# Design review: a nanobody against a Streptomyces carrier domain-containing protein

Target sequence: MSSSAARGSGSDVDRIVTGHWRDTLQLDDDYEDYTFYELGGTSLTAAQLVLTLGRELGCRISVQAVADNPTLRQFRAHVLSIAAQAGA

Starting nanobody (VHH): QVQLQESGGGLVQAGGSLRLSCAVSGSTVSSLIMDWYRQAPGKQRELVASLFLGGGTRYADSVKGRFTITRDNAKNTVYLQMNSLKPEDTAVYYCHALRVRRVPPGLSNDYWGQGTQVTVSS

The predicted pose of the binder on its target:
């Protein structure tokens, strides 16, 4: 994908985060207000998630972001903020 | 395909204890988020306790410190230990299971038992 496509809207960031969250946890829905760990996540899968997202979004996302923002709703809002700062 | 069968309800005096059981068939209990709900006459069904995939639990404020949800994987069964029972705990108790993981098409995501009556006399 070209670097010009990385300027996506907030809805693109939300979609990318949601997709990788669901894929990492093998979910059939968003379950936005359950925590990553309530849905069967581990420290290993959290590390895999943030690594994958960092590569795709072109920004650094620490594993601590999952611990501090443990639901999809919280995590998605946090990643959107990180991505917006990186693209600014 | 997942079936839930509650048991262990009955009549008990205030301050007493009961243990409810929910036998699960058609799936491994540890692959499901397991909940207990209750519904008193004339009231909405309310969540009482949850047991999540990672083993974490949540409880309604009204039952914290008195109720404990547990799982026995060998028996494929979830329990609700209810201590220090109060008349306000009188309700039909329902076991509920939520499958969050992807499965072949045509399978339901959530399942309910038929309920078991708990009556706490004063």
């Amino acid at each position: 994908m070209s670097s010009s496509a990385a300027r996506g809207s907030g809805s693109d960031v939300d979609r990318i985060v949601t997709g990788h969250w669901r894929d990492t946890l093998q979910l059939d829905d968003d379950y936005e207000d359950y925590t990553f760990y309530e849905l069967g996540g581990t420290s290993l899968t959290a590390a895999q998630l943030v690594l994958t997202l960092g590569r795709e979004l072109g920004c650094r996302i620490s594993v601590q972001a999952v611990a501090d923002n443990p639901t999809l709703r919280q995590f998605r809002a946090h990643v959107l903020s990180i991505a917006a700062q990186a693209g600014a | 395909q997942v079936q839930l069968q509650e048991s262990g309800g009955g009549l008990v005096q205030a301050g007493g204890s009961l243990r409810l059981s929910c036998a699960v068939s058609g799936s491994t209990v540890s692959s499901l988020i397991m909940d207990w709900y209750r519904q008193a006459p004339g009231k909405q069904r309310e969540l009482v306790a949850s047991l999540f995939l990672g083993g974490g639990t949540r409880y309604a404020d009204s039952v914290k410190g008195r109720f404990t949800i547990t799982r026995d994987n060998a028996k494929n069964t979830v329990y609700l230990q209810m201590n220090s029972l109060k008349p306000e705990d009188t309700a039909v108790y329902y076991c509920h299971a939520l499958r969050v993981r992807r499965v072949p098409p045509g399978l339901s995501n959530d399942y309910w038992g038929q309920g078991t009556q708990v009556t706490v006399s004063s």

The target was a carrier domain-containing protein from Streptomyces, or possibly one domain of it. All structures and binding outcomes here were predicted by computation, and none was measured in a laboratory. Residues are numbered sequentially along each chain, without an antibody numbering scheme.

The site was an acidic surface running from the target's helical Arg22, Asp23 and Leu25, through a loop spanning Gln26 to Tyr34, to helical Tyr37, Glu38 and Leu39 and the adjoining Gly40. The nanobody's CDR3 lay along the first part of that loop, its CDR1 met target Tyr34, and its CDR2 gathered around target Glu38.

## Variant 1: G54S/R101W/R102F

Binder Gly54 grazed target Tyr37 and Glu38, and binder Arg101 hydrogen-bonded to the target's Leu25 backbone. Binder Arg102 formed a salt bridge with target Asp23 and lay along Gln26 to Asp28. Predicted affinity after these replacements stood far below that of the starting design, which remained the current lead. No reliable pose emerged. Removing two positive charges beside an acidic surface was a plausible cause.

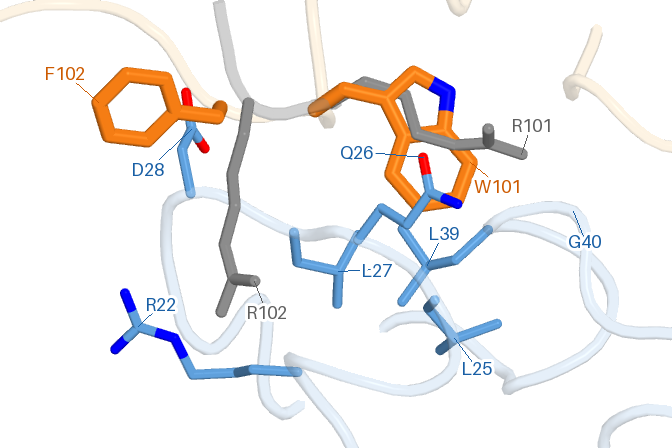
R102F and R101W overlaid on the earlier pose near target Arg22 and Leu25 to Asp28, with old side chains gray, new ones orange and target residues blue. Each close-up shows one of several predicted models, with close polar atoms joined by dashes; the text goes by what most predictions agree on, which may be fewer bonds.

## Variant 2: N109R

Asn109 in CDR3 hydrogen-bonded to target Asp28. Its replacement roughly matched the current lead in predicted binding and was not kept. The arginine formed salt bridges with target Asp28 and Asp29. Such pairs may do little more than repay the cost of shedding water and immobilizing a long side chain.

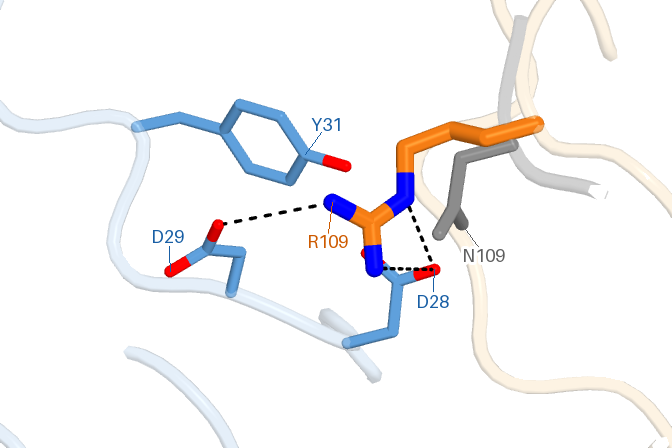
N109R with target Asp28, Asp29 and Tyr31.

## Variant 3: R101W

Arg101 in CDR3 rested against target Gln26 while bonding to the Leu25 backbone. Tryptophan made essentially no difference to predicted complex formation and was set aside. It only brushed target Gln26 and Asp28, and binder Asn109 lost its hydrogen bond. The contacts of Arg101 therefore seemed dispensable, and R101W alone could not explain variant 1.

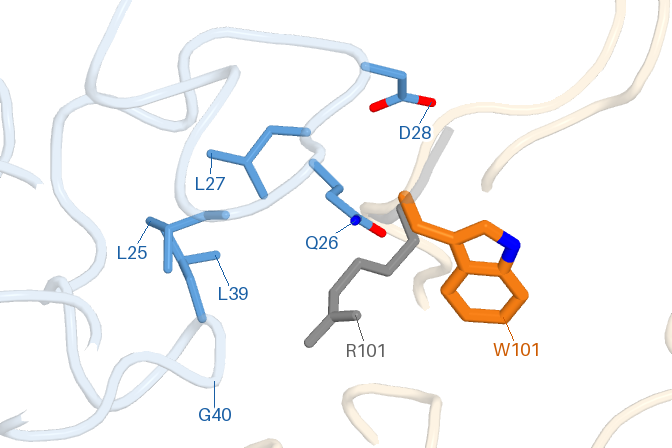
R101W with target Leu25 to Asp28, Leu39 and Gly40.

## Variant 4: I33M/R99V/R101Y

Ile33 in CDR1 packed against target Tyr34. In CDR3, Arg99 skimmed target Asp28 and Tyr31, and Arg101 engaged target Leu25 and Gln26. Modelled affinity fell far below that of the current lead.

The methionine and valine kept their predecessors' contacts, while the tyrosine touched the target loop only lightly. Since losing Arg101 had been tolerated before, the contacts did not explain so large a drop.

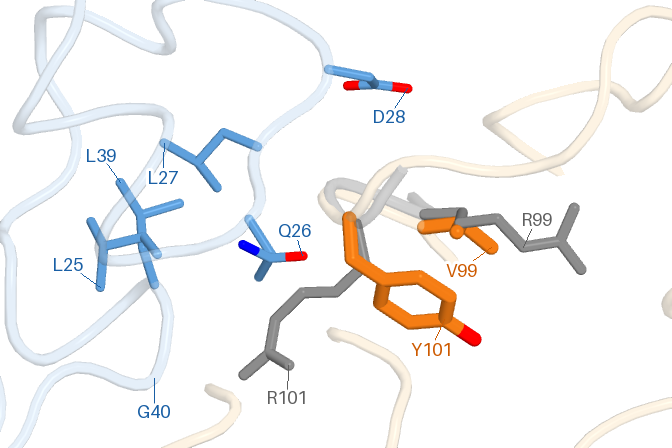
R101Y and R99V with target Leu25 to Asp28, Leu39 and Gly40.

## Variant 5: F52R/R101F/V103R

Phe52 in CDR2 lay against target Tyr34 and Glu38. Binder Arg101 held the target's Leu25 backbone, and binder Val103 had no lasting contact. This set was predicted to outperform the current lead and took its place.

Binder Arg52 preserved the packing and added a salt bridge to target Glu38. In CDR3, Phe101 settled against target Leu27 and Arg103 paired with target Asp28, which lost its hydrogen bond to binder Asn109. The two new charge pairs probably helped, though neither was tested alone.

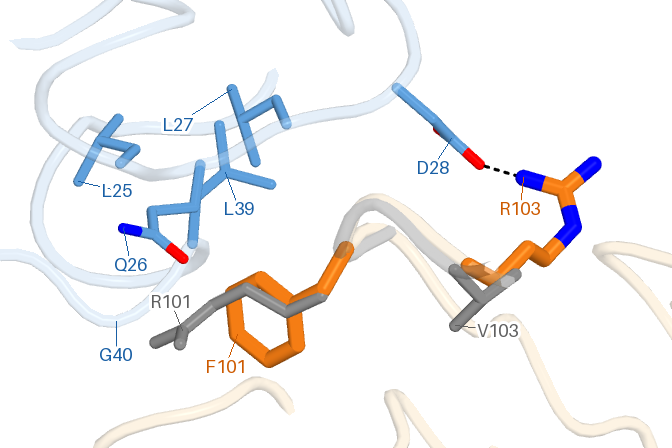
R101F and V103R with target Leu25 to Asp28, Leu39 and Gly40.

## Variant 6: G56Y/R99T/N109R

Gly56 in CDR2 made no consistent contact, while binder Arg99 and Asn109 only grazed target Asp28 and Tyr31. The computed consequence for complex formation was a gain, and this variant became the current lead.

Binder Tyr56 packed against target Tyr37 and Glu38, binder Arg109 formed a salt bridge with target Asp29, and the threonine stayed peripheral. Because N109R alone had been neutral in the starting design, the added aromatic surface was an attractive explanation, but R99T may also have contributed.

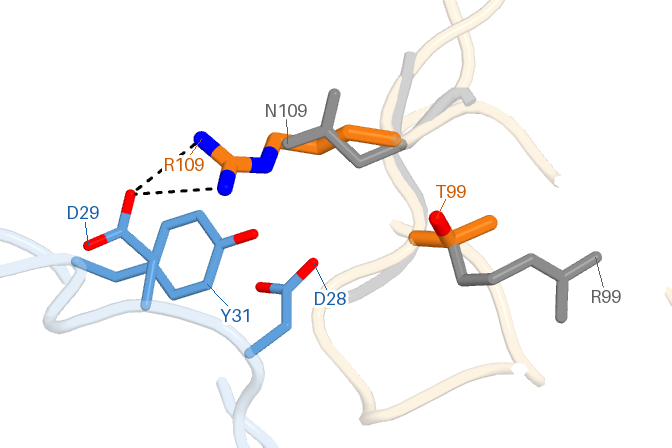
N109R and R99T with target Asp28, Asp29 and Tyr31.

## Variant 7: L53Q/Y56V/R103Y

Leu53 in CDR2 shared a backbone hydrogen bond with target Glu38 and covered Leu39 and Gly40. Binder Tyr56 met target Tyr37 and Glu38, and binder Arg103 paired with target Asp28. Expected affinity stood far below that of the current lead.

The pose shifted, leaving the glutamine and valine without steady partners and the tyrosine just reaching target Gln26. Binder Asp35 and His96 gained hydrogen bonds to target Tyr34 and Tyr31, respectively, but binder Arg58 lost its salt bridge and Val100 its backbone bond. Stripping hydrophobic surface from CDR2 may have unseated the nanobody.

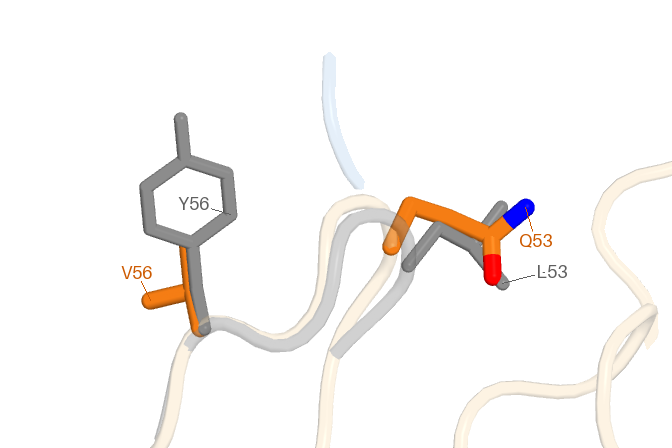
L53Q and Y56V, with the old binder overlaid on the new pose and no target residue close enough to draw.

## Variant 8: I33M/T99M/R102F

Binder Ile33 contacted target Tyr34, binder Thr99 skimmed target Asp28 and Tyr31, and binder Arg102 bonded to target Asp23, Gln26 and Leu27. In the predictions, this set underperformed the current lead by a wide margin.

Binder Phe102 retained only the backbone bond to target Gln26. Binder Met33 reached target Leu39 as well as Tyr34, while binder Val100 lost its hold on that leucine and Met99 stayed marginal. A phenyl ring cannot supply arginine's charge or side-chain hydrogen bonds, which likely accounted for part of the loss.

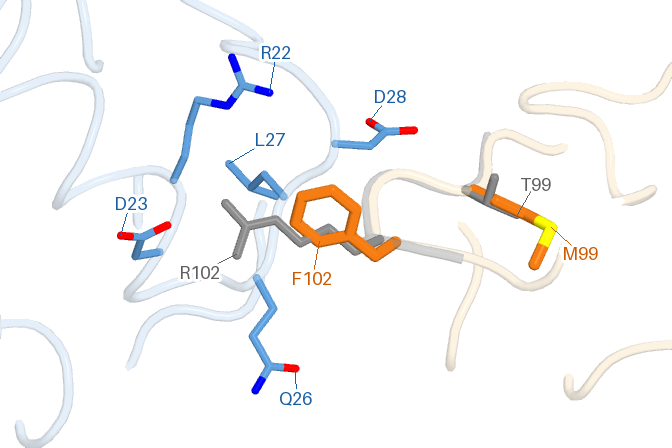
R102F and T99M with target Arg22, Asp23 and Gln26 to Asp28.

## Variant 9: L98F/T99P/R109H

In CDR3, Leu98 lightly touched target Tyr31 and Tyr34, Thr99 sat at the edge of the interface, and Arg109 paired with target Asp29. The modelled effect on complex formation was a loss.

The phenylalanine packed against both tyrosines and the histidine against Tyr31, but the salt bridge disappeared and binder Phe101 left target Leu27. Extra aromatic contact apparently could not offset those losses or a possible backbone constraint from proline.

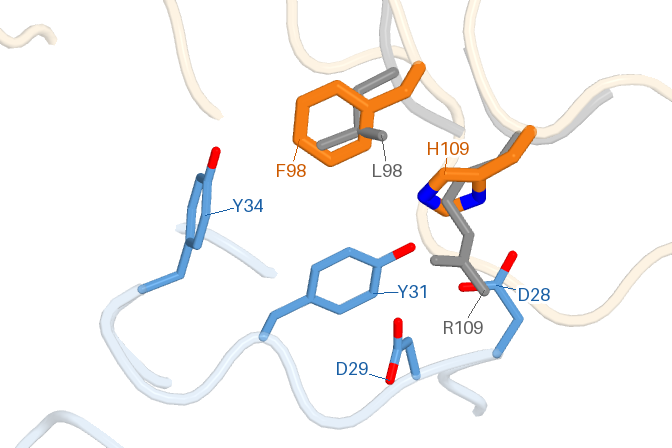
R109H and L98F with target Asp28, Asp29, Tyr31 and Tyr34.

## Variant 10: L98N

Binder Leu98, at the fringe of target Tyr31 and Tyr34, was replaced alone. Predicted affinity stood below that of the current lead. The asparagine brushed only Tyr31, although binder Arg103 gained packing against target Asp28. Leucine may have provided useful nonpolar cover or supported the shape of CDR3.

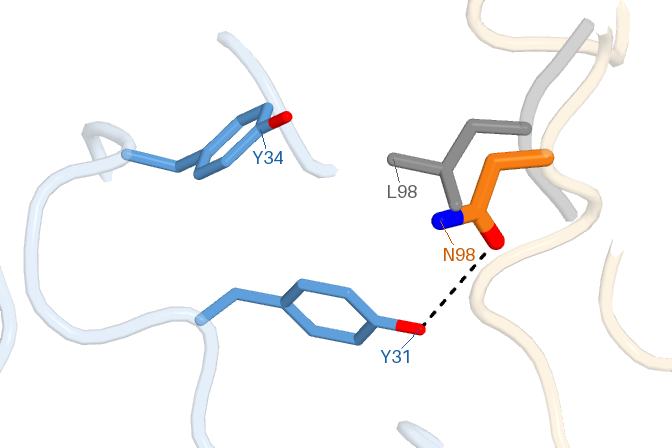
L98N with target Tyr31 and Tyr34.

## Variant 11: I33V/R52S/R58Q

Binder Ile33 and Arg52 both leaned on target Tyr34, and the CDR2 residues Arg52 and Arg58 both formed salt bridges with target Glu38. The set was predicted to underperform the current lead severely. The complex could not be modelled with confidence. Shortening all three side chains presumably weakened the packing while depriving the glutamate of both positive partners.

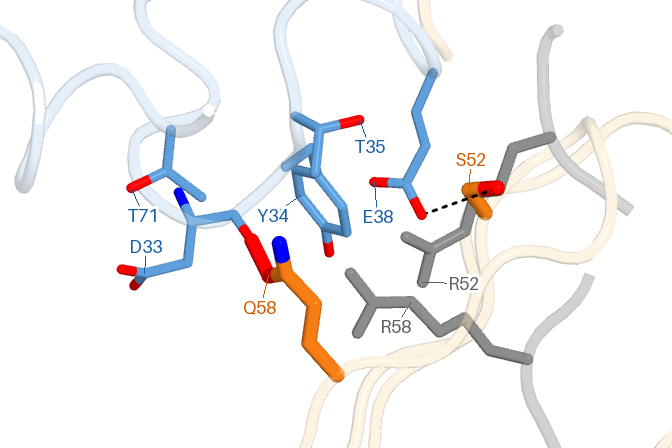
R52S and R58Q with target Asp33, Tyr34, Thr35, Glu38 and Thr71.

## Variant 12: R58N/R102H/R109W

Binder Arg58, Arg102 and Arg109 paired with target Glu38, Asp23 and Asp29, respectively. Replacing them brought a large loss in computed complex formation. No dependable pose was found. The likely problem was the removal of salt bridges across the whole site, with histidine, mostly uncharged at neutral pH, a poor stand-in for arginine.

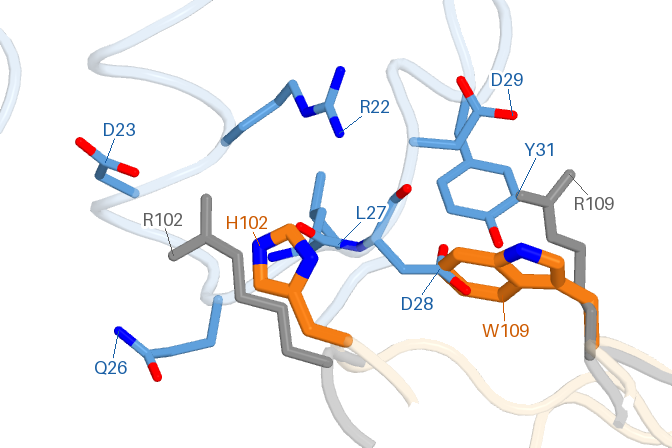
R109W and R102H overlaid on the earlier pose, with target Arg22, Asp23, Gln26 to Asp29 and Tyr31.

## Variant 13: I33V/L53I/F101L

Binder Ile33 touched target Tyr34, binder Leu53 engaged target Glu38 to Gly40, and binder Phe101 lay against target Gln26 and Leu27. Modelled affinity stood far below that of the current lead.

The valine and isoleucine kept the existing contacts, and the leucine lost only Leu27, so the contacts offered little explanation. Exact side-chain shape may have mattered even among these similar hydrophobic residues.

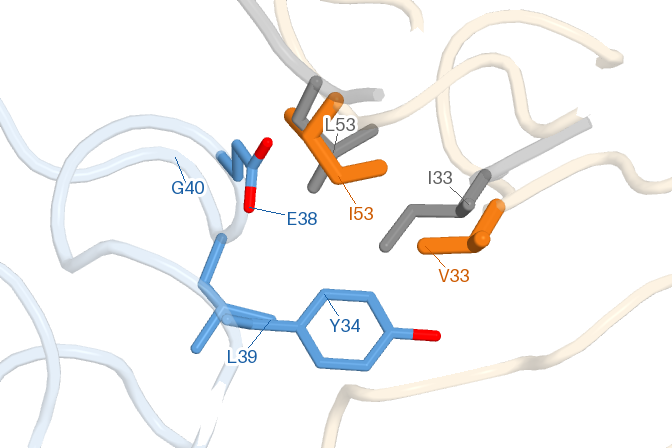
L53I and I33V with target Tyr34 and Glu38 to Gly40.

## Variant 14: R52N/Y56R/R102Q

Binder Arg52 and Tyr56 flanked target Glu38, while binder Arg102 joined target Asp23 to the neighboring loop. This set greatly underperformed the current lead in predicted binding. Its placement on the target was uncertain. A new arginine at position 56 did not rescue the removal of two others, suggesting that well-placed charges were hard to substitute.

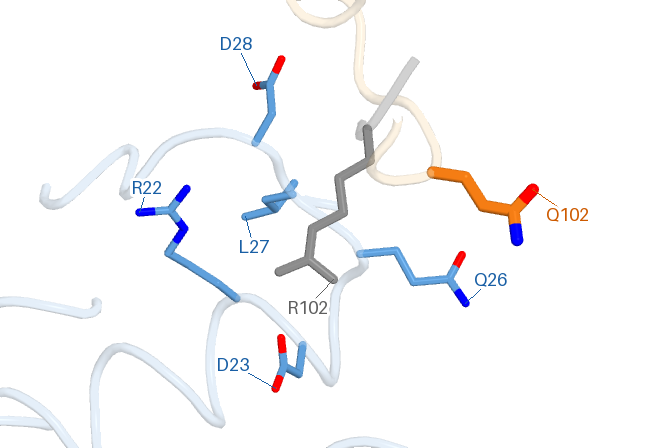
R102Q with target Arg22, Asp23 and Gln26 to Asp28.

## Variant 15: R52K/V100Y/F101Y

Val100 in CDR3 nestled among target Leu27, Tyr31 and Leu39 and shared a backbone bond with Asp28. Binder Arg52 paired with target Glu38, and binder Phe101 rested on the target loop. The predicted consequence was a large loss in complex formation, with no trustworthy pose. Charge was conserved, so crowding by tyrosine in the valine's space was a reasonable but untested explanation.

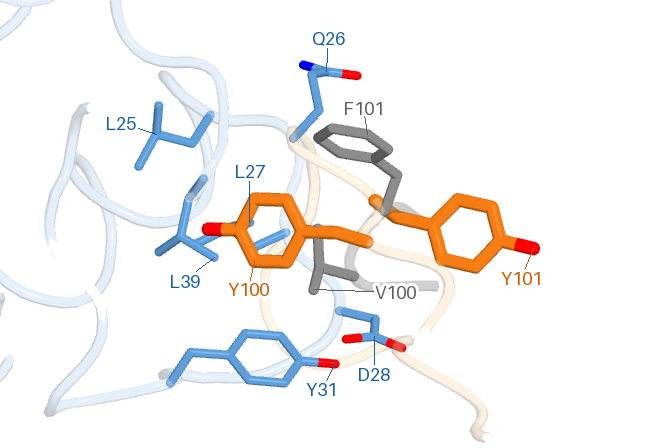
V100Y and F101Y overlaid on the earlier pose, with target Leu25 to Asp28, Tyr31 and Leu39.

## Variant 16: T99N

Binder Thr99 made only glancing contact with target Asp28 and Tyr31. Predicted affinity after T99N stood above that of the current lead, and the replacement was carried forward.

The asparagine was equally peripheral, and binder Phe101 lost its packing against target Leu27, so the contacts did not explain the gain. Asparagine's different backbone preferences may have suited the bound shape of CDR3.

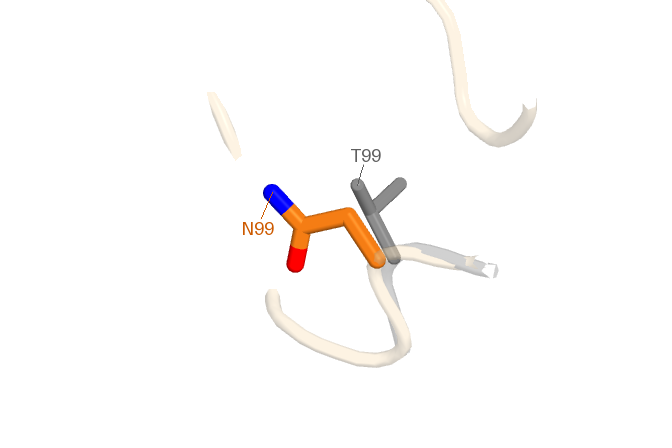
T99N, with no target residue near enough to be shown.

## Variant 17: Y56I/L98Y/R102D

Binder Tyr56 covered target Tyr37 and Glu38, binder Leu98 bordered target Tyr31 and Tyr34, and binder Arg102 held target Asp23 and Gln26 to Asp28. The set was computed to underperform the current lead heavily and yielded no convincing pose. In the previous arrangement, the new aspartate would have sat near target Asp23 and Asp28, probably turning attraction into repulsion.

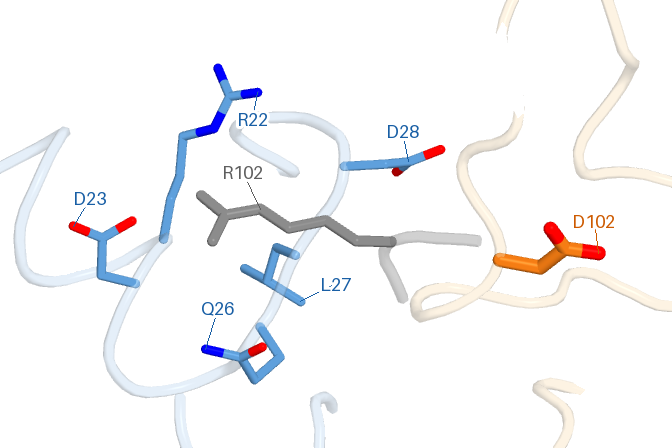
R102D overlaid on the earlier pose, with target Arg22, Asp23 and Gln26 to Asp28.

## Final design: F52R/G56Y/R99N/R101F/V103R/N109R

The best design overall was variant 16: QVQLQESGGGLVQAGGSLRLSCAVSGSTVSSLIMDWYRQAPGKQRELVASLRLGGYTRYADSVKGRFTITRDNAKNTVYLQMNSLKPEDTAVYYCHALNVFRRPPGLSRDYWGQGTQVTVSS

It combined the replacements of variants 5 and 6 with T99N. Its predicted binding was far better than that of the starting nanobody, and its interface was modelled with confidence.

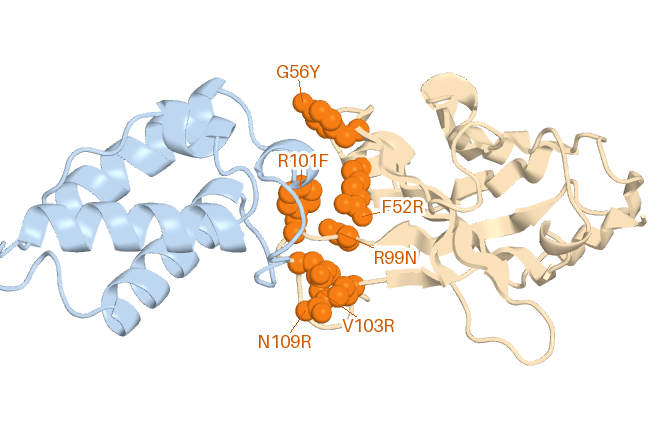
The whole final complex, with the target pale blue, the binder pale orange and side chains that differ from the start as orange spheres.

## What the target wants from a binder

The predictions favored arginines facing the target's acidic residues: binder position 52 at Glu38, 102 at Asp23, 103 at Asp28, and 109 at Asp28 and Asp29. Despite the like charge of nearby target Arg22, every variant lacking binder Arg102 fared far worse, though each carried other replacements. Binder Arg58 was retained, but its earlier salt bridge was not among the final contacts.

They also favored closely fitted packing: binder Ile33 on target Tyr34, Leu53 on target Leu39 and Gly40, an aromatic Tyr56 on target Tyr37 and Glu38, and a compact Val100 among target Leu27, Tyr31 and Leu39. Backbone hydrogen bonds from binder positions 53, 100 and 102 aligned the loops. At the binder's margin, single replacements favored leucine over asparagine at 98 and asparagine over threonine at 99, while 101 tolerated an aromatic ring.

On the evidence of combined replacements, the predictions argued against removing the salt-bridging arginines, placing an acid at 102, enlarging Val100, or making even conservative changes to Ile33 and Leu53.